Mutational analysis of a nanobody designed against a Rieske domain

The target is a Rieske domain-containing protein from Chloroflexota.

Target sequence: MEIPEKKLNENEFYLRDIPTGGIRLIQFNSHRVAVYNVSGKFYATSEECTHAGGPLSEGVLKENEVVCPWHDSCFNVITGAVTCPPADEPLKTYQVIINGDIGRIEIAS

Starting nanobody, numbered sequentially along the chain: QVQLVESGGGLVQAEGSLRLSCLVSGDIPIQYIMGWYRQAPGKQREFVARIGTYGSTYYADSVRGRFTISKDNSKKTLYLQMGSLQPEDTAVYYCRLLSRNEYWGQGTQVTVSS

Co-folded model of the target and the binder:
């Protein structure tokens, strides 16, 4: 007997859809959020690089550092801190709540 | 473990077109940035075009509107369609793949005659 897949809210994702080292864009309401799988732990930041708006989900994840595909700015995905220029402002981060095989992005007010 | 091989370069007259290819051998990483760079004699290597894992593209101002970067995942091939070529586009063109590691091809010569 197969267990039916749960219907996801728009701020949710299946963990299996973001393999280790992967990045996915999750969009809900007016938010664009990049979700990162760092060795089985999931983190989230704003999708737009703070330098020129480059799409971080299209970038590269090196451990806990994302490299923007446009100008190679880098950020720590856990803290949002800039780790490589030309960006000079941190990313906004979001909490990811794990329940079973589903992650949920929380938006802080 | 990744190797990049460019092809498609050659001699072309101004206003002509060329299509460069970059064949990727080995296992393509799940998250990467691929791109084209070029280097003319006596000049620094410069960015031409980049494409991300999910197909987002970004171009240098000097080639925007004339060049198109694309990829075919089933063929493991990156392309650069170059149109309206000018003598200033003469250079060795390099394919790059960035992931946990950085990989470069050997380059292919493009020569645009006036």

All structures and outcomes described here are computed predictions, not experimental measurements.

The first variant carries Y32S in CDR1, where Y32 only grazes target E58, G59 and V60. The modeled complex suggests that the mutation tightens binding relative to the starting design, and this variant becomes the incumbent. S32 remains peripheral, but binder T53 now packs against target E58 and hydrogen-bonds to the E58 and G59 backbone. Removing the bulky ring may let CDR2 settle closer.

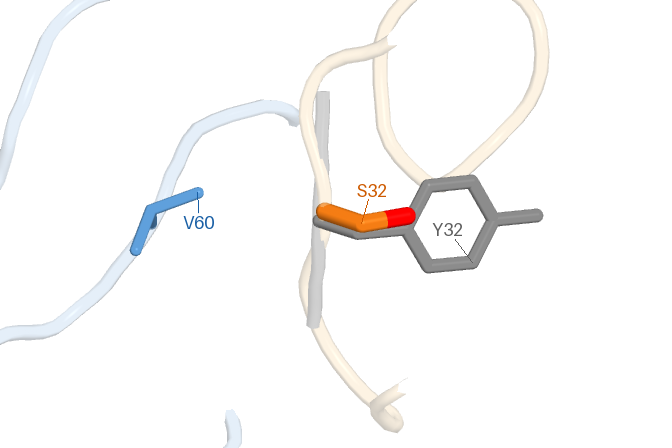
Y32S beside target V60, with the old side chain gray, the new one orange and the target blue. Throughout, dashed lines are the polar contacts of just the one model drawn; the text follows the consensus of the predictions, so the two can differ.

The next variant combines Y58I and L98P. Y58 rests against target W70 and H71, hydrogen-bonding to the latter, while L98 skims target V60, K62, V67 and D72. Predicted binding deteriorates sharply versus the incumbent. No reliable pose emerges; proline may distort the CDR3 backbone, but its effect cannot be separated from the loss of the aromatic ring.

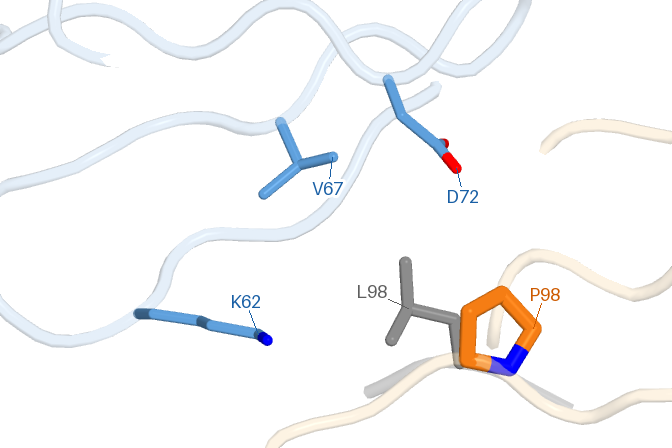
L98P with target K62, V67 and D72.

M34L alters a CDR1 residue with no persistent target contact. Incorporating it is predicted to reduce affinity, so the incumbent stands. Leucine makes no steady contact either, and the contacts do not explain the decline.

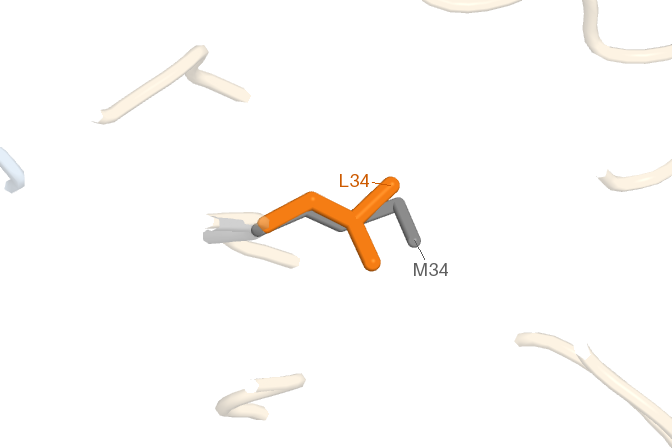
M34L, with no target residue near enough to draw.

Y54F and Y58K replace two CDR2 tyrosines. Y54 hydrogen-bonds to target R24 and the I23 backbone, and Y58 engages target W70 and H71. The modeled complex suggests that the pair loosens binding, and neither is kept. F54 retains its packing but loses the hydroxyl bonds, while K58 loses H71. Either loss could be responsible, and new contacts from binder Q31, R50 and S56 evidently do not compensate.

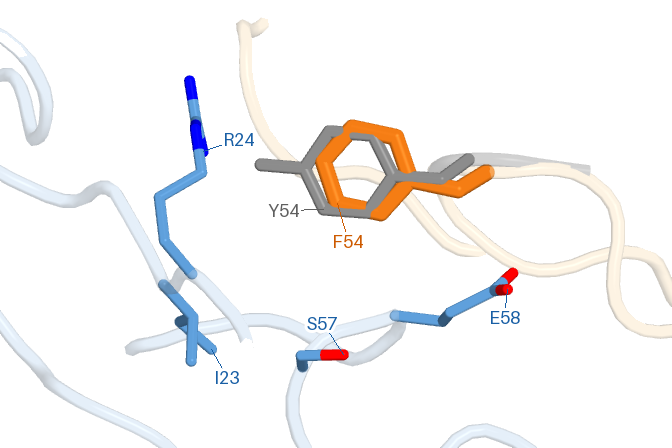
Y54F with target I23, R24, S57 and E58.

I33V trims a side chain lying against target G59, V60 and P69, while R100L replaces one that brushes target V60, L61 and K62. Predicted binding improves over the incumbent, and both mutations are carried forward. V33 keeps the same partners, L100 packs against target K62, and binder L98 now meets target V60. Leucine plausibly suits the lysine's aliphatic stem better than a like-charged arginine, although neither mutation is isolated.

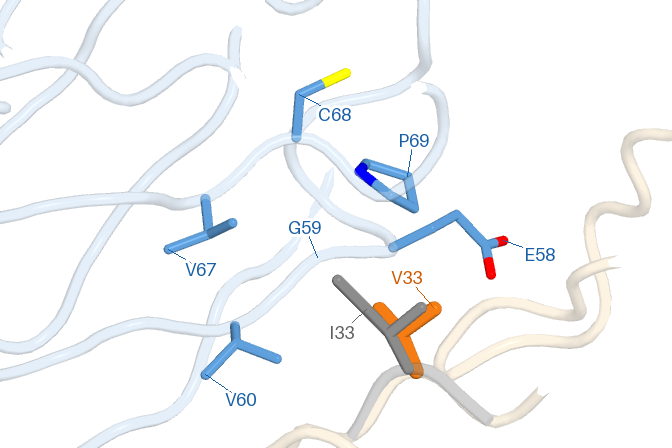
I33V with target G59, V60, V67 and P69.

M34L is next paired with S99T. M34 has no steady partner, and S99 lies at the margin of target V60 and K62. Incorporating both is expected to leave affinity essentially unaltered, and the incumbent remains. Neither new residue adds contacts, while binder I30 loses target P19 and binder Y54 loses target R24, suggesting that these contacts are dispensable.

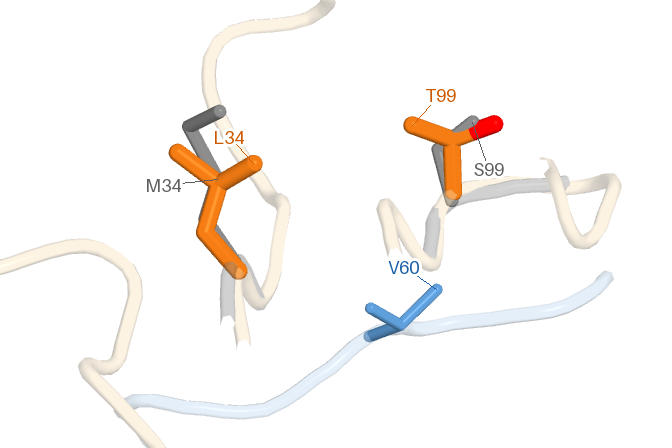
S99T and M34L with target V60.

L98F enlarges the CDR3 residue resting on target V60. Modeling suggests that it greatly loosens binding versus the incumbent, so L98 stays. The variant cannot be placed with confidence, possibly because a rigid ring does not fit the space that leucine occupies.

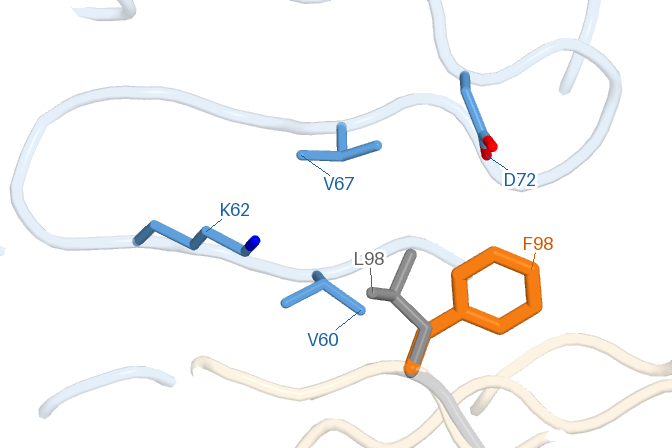
L98F with target V60, K62, V67 and D72.

V33A shortens the side chain covering target G59, V60 and P69. Computed binding deteriorates severely, and V33 is retained. No dependable complex results. Valine and isoleucine both reach this nonpolar patch, whereas a single methyl group probably leaves a gap.

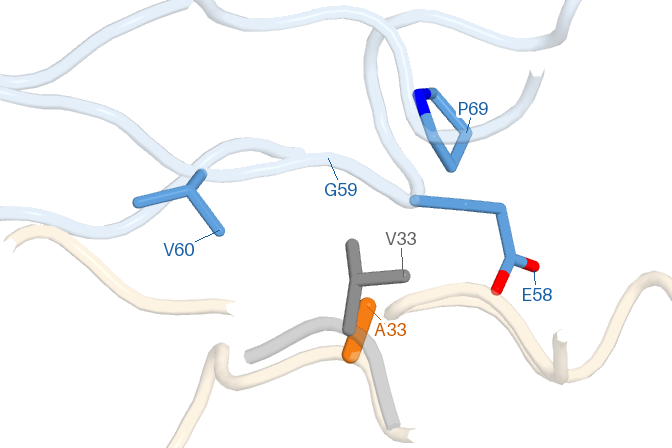
V33A with target E58, G59, V60 and P69.

P29G and M34L change two CDR1 residues that lack stable target contacts. Incorporating them is predicted to boost affinity, giving a new incumbent. Neither new residue engages the target, but binder I30 gains target G21 as binder V33 loses target V60. Since M34L alone was unfavorable in an earlier background, glycine's backbone freedom is the likelier cause, though the two may cooperate.

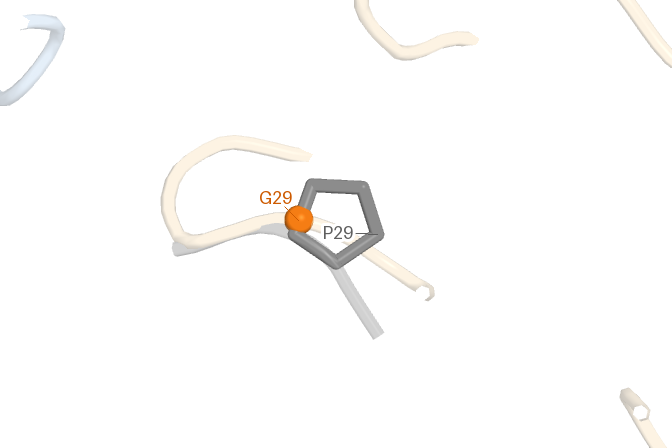
P29G, with no target residue near enough to draw.

V33I is combined with R50Q. V33 contacts target G59 and P69, while R50 forms a salt bridge with target D72, packs against W70 and hydrogen-bonds to the P69 and W70 backbone. The modeled complex suggests much looser binding, and the pair is dropped. Q50 merely grazes target D72 and P85, I33 shifts onto D72, and binder L98 leaves target V60. Isoleucine was accommodated earlier, which points toward the lost arginine network.

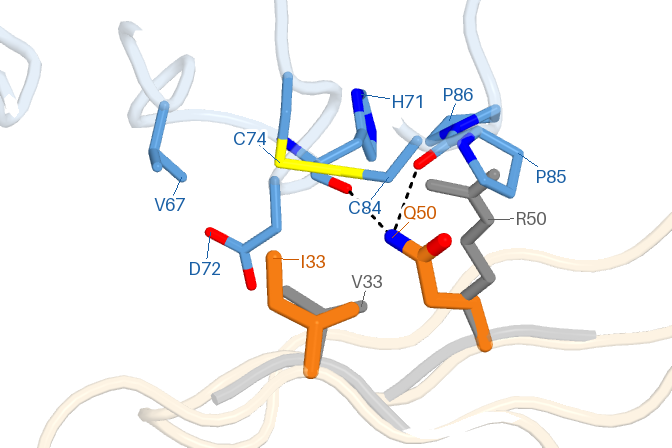
R50Q and V33I with target V67, H71, D72 and P85.

Q31D and T53F alter two hydrogen-bonding residues. Q31 packs against target G22 and I23 and bonds to the backbone of I23, S57 and G59, while T53 bonds to target E58 and G59. Predicted binding falls far below that of the incumbent, with no credible pose. Aspartate cannot donate hydrogen bonds as glutamine does, and phenylalanine lacks threonine's hydroxyl, so either could disrupt backbone recognition.

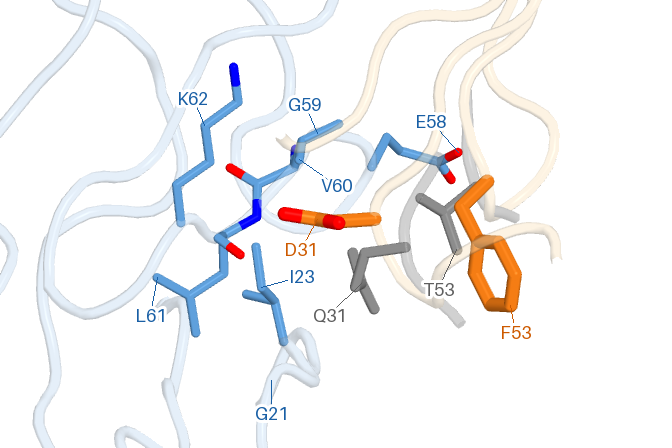
Q31D and T53F with target I23, E58, G59 and V60.

S99R and L100K modify CDR3, where S99 skirts target V60 and K62 and L100 leans on K62. Incorporating them is predicted to reduce affinity drastically, and both are discarded. The binding geometry is unresolved, but two added positive charges near the target lysine, along with lost leucine packing, offer a plausible explanation.

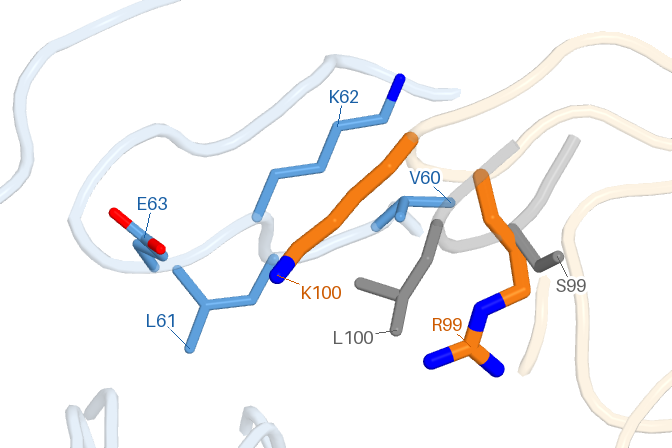
L100K and S99R with target V60, L61, K62 and E63.

R50D reverses the charge paired with target D72, and S99F enlarges a residue at the edge of target V60 and K62. Modeling suggests that together they loosen binding greatly versus the incumbent. No trustworthy pose is obtained. Aspartate would probably repel D72, although the phenylalanine may also contribute.

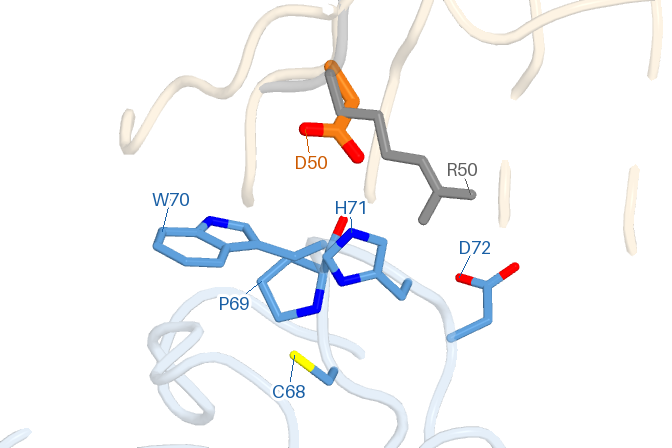
R50D with target P69, W70, H71 and D72.

Y58F removes the hydroxyl from the ring that contacts target W70 and hydrogen-bonds to H71. Predicted binding holds steady, and the incumbent keeps Y58. F58 loses the hydrogen bond but still packs against both residues, implying that the ring matters more than its hydroxyl.

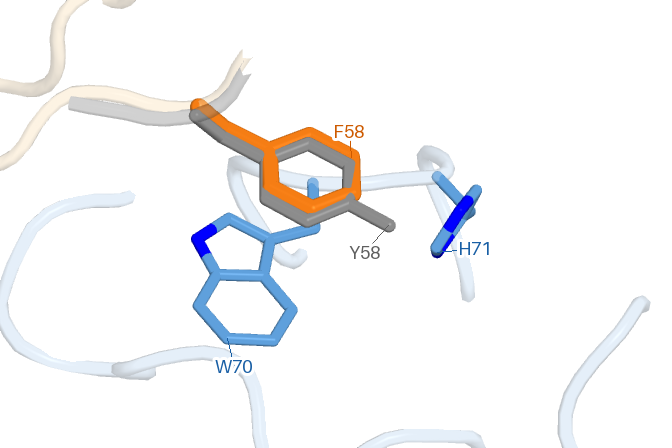
Y58F with target W70 and H71.

T53Y is paired with R96K. T53 bonds to target E58 and G59, and R96 forms a salt bridge with target D72. Incorporating both is expected to reduce affinity substantially, so neither is adopted. Y53 still contacts E58 but loses threonine's side-chain hydrogen bonds, and K96 disengages. Binder I30 and Q31 lose target P19 and G22, respectively, although binder V33 regains target V60. The larger ring may be displacing CDR1.

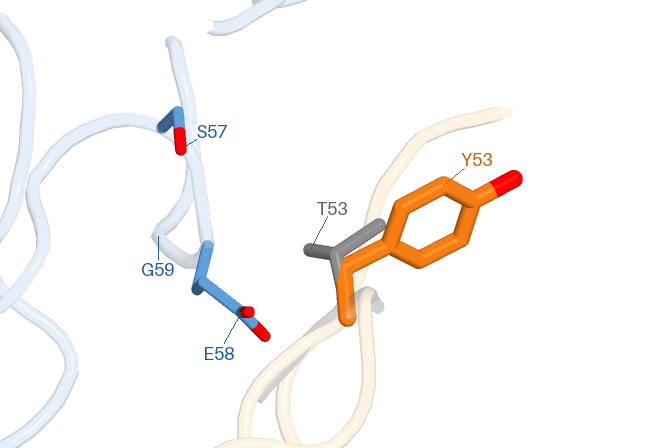
T53Y with target S57, E58 and G59.

R96N alone replaces the same arginine facing target D72. The modeled complex suggests that binding does not appreciably change, and R96 remains. N96 makes no steady contact, binder R50 loses target W70, and binder L98 loses target V67. The position 96 salt bridge thus appears optional, making T53Y the likelier source of the preceding decline.

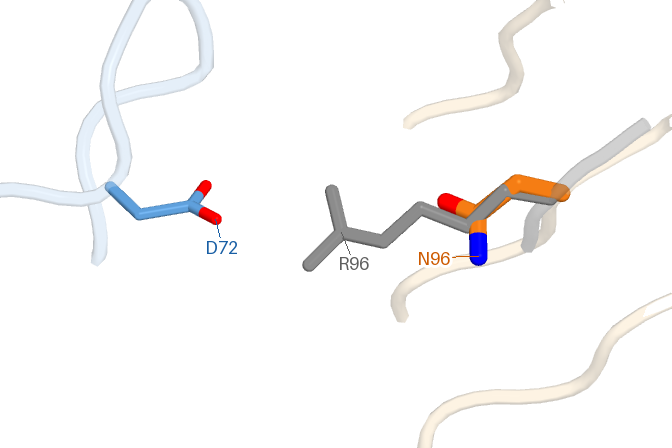
R96N with target D72.

Q31V puts a short, branched side chain where glutamine bonds to the backbone of target I23, S57 and G59. Predicted binding deteriorates steeply, and Q31 is kept. The variant has no well-defined pose, probably because valine offers neither the reach nor the amide needed to bridge these target segments.

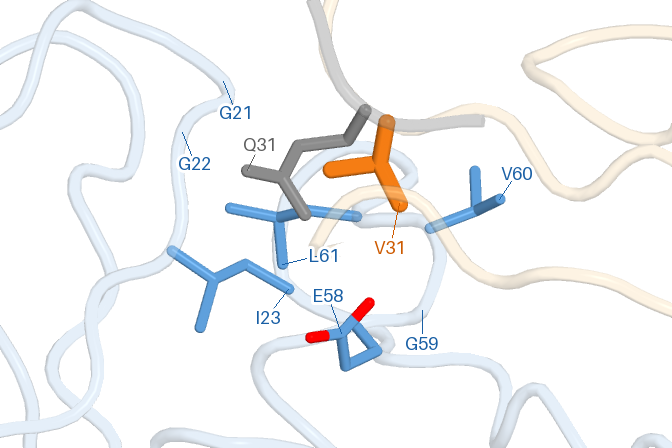
Q31V with target G22, I23, E58 and G59.

G52S adds a side chain where glycine just reaches target E58, and Y58L replaces the ring against target W70 and H71. Incorporating both is predicted to lower affinity greatly, leaving the incumbent in place. S52 packs against and hydrogen-bonds to target E58, but the binder T53 backbone loses its bonds to that residue, and binder V33 loses target G59. L58 retains only W70. Crowding near E58 and reduced aromatic packing are both plausible causes.

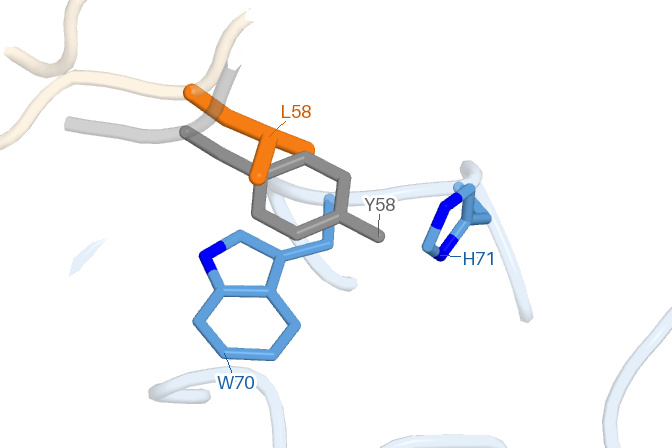
Y58L with target W70 and H71.

Q31W and S32L enlarge adjacent CDR1 residues, the first bonded to target backbone and the second lightly touching target E58, G59 and V60. Modeling suggests far looser binding than with the incumbent, and no convincing complex forms. Loss of the glutamine amide may suffice, and added bulk at either position could compound it.

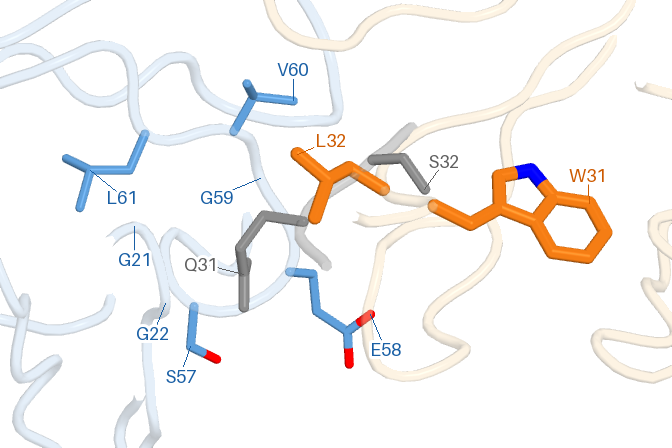
Q31W and S32L with target G22, S57, E58, G59 and V60.

The best design overall carries P29G, Y32S, I33V, M34L and R100L, and its predicted binding is far better than that of the starting nanobody.

Final sequence: QVQLVESGGGLVQAEGSLRLSCLVSGDIGIQSVLGWYRQAPGKQREFVARIGTYGSTYYADSVRGRFTISKDNSKKTLYLQMGSLQPEDTAVYYCRLLSLNEYWGQGTQVTVSS

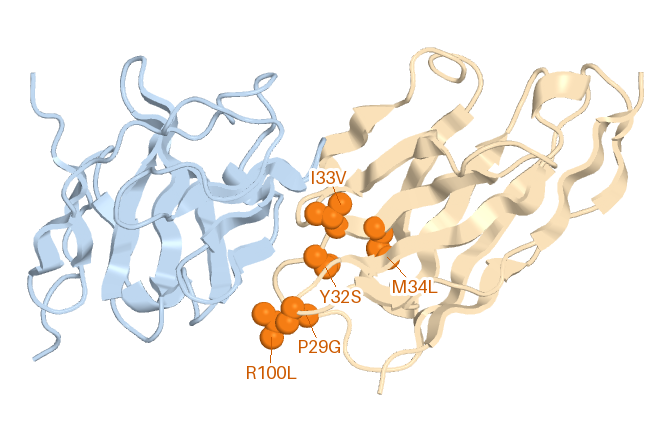
The final complex, with the target pale blue, the binder pale orange and the mutated side chains as orange spheres.

The predictions favor a binder that hydrogen-bonds to exposed target backbone: glutamine at 31 for target I23, S57 and G59, threonine at 53 for target E58 and G59, and arginine at 50 for target P69 and W70, with its charge paired to D72. The backbone of binder residues 53 to 56 holds target E58. Packing appears best served by valine at 33, leucine at 98 and 100 along target V60, V67 and K62, and tyrosine or phenylalanine at 58 against target W70 and H71. Serine at 32, and glycine at 29 together with leucine at 34, seem to help indirectly. The predictions disfavor replacing Q31, shrinking position 33 to alanine and enlarging 98 to phenylalanine. On the less certain evidence of paired mutations, they also disfavor losing R50 or the ring at 58, adding bulk at 52 or 53, and placing positive charge near target K62.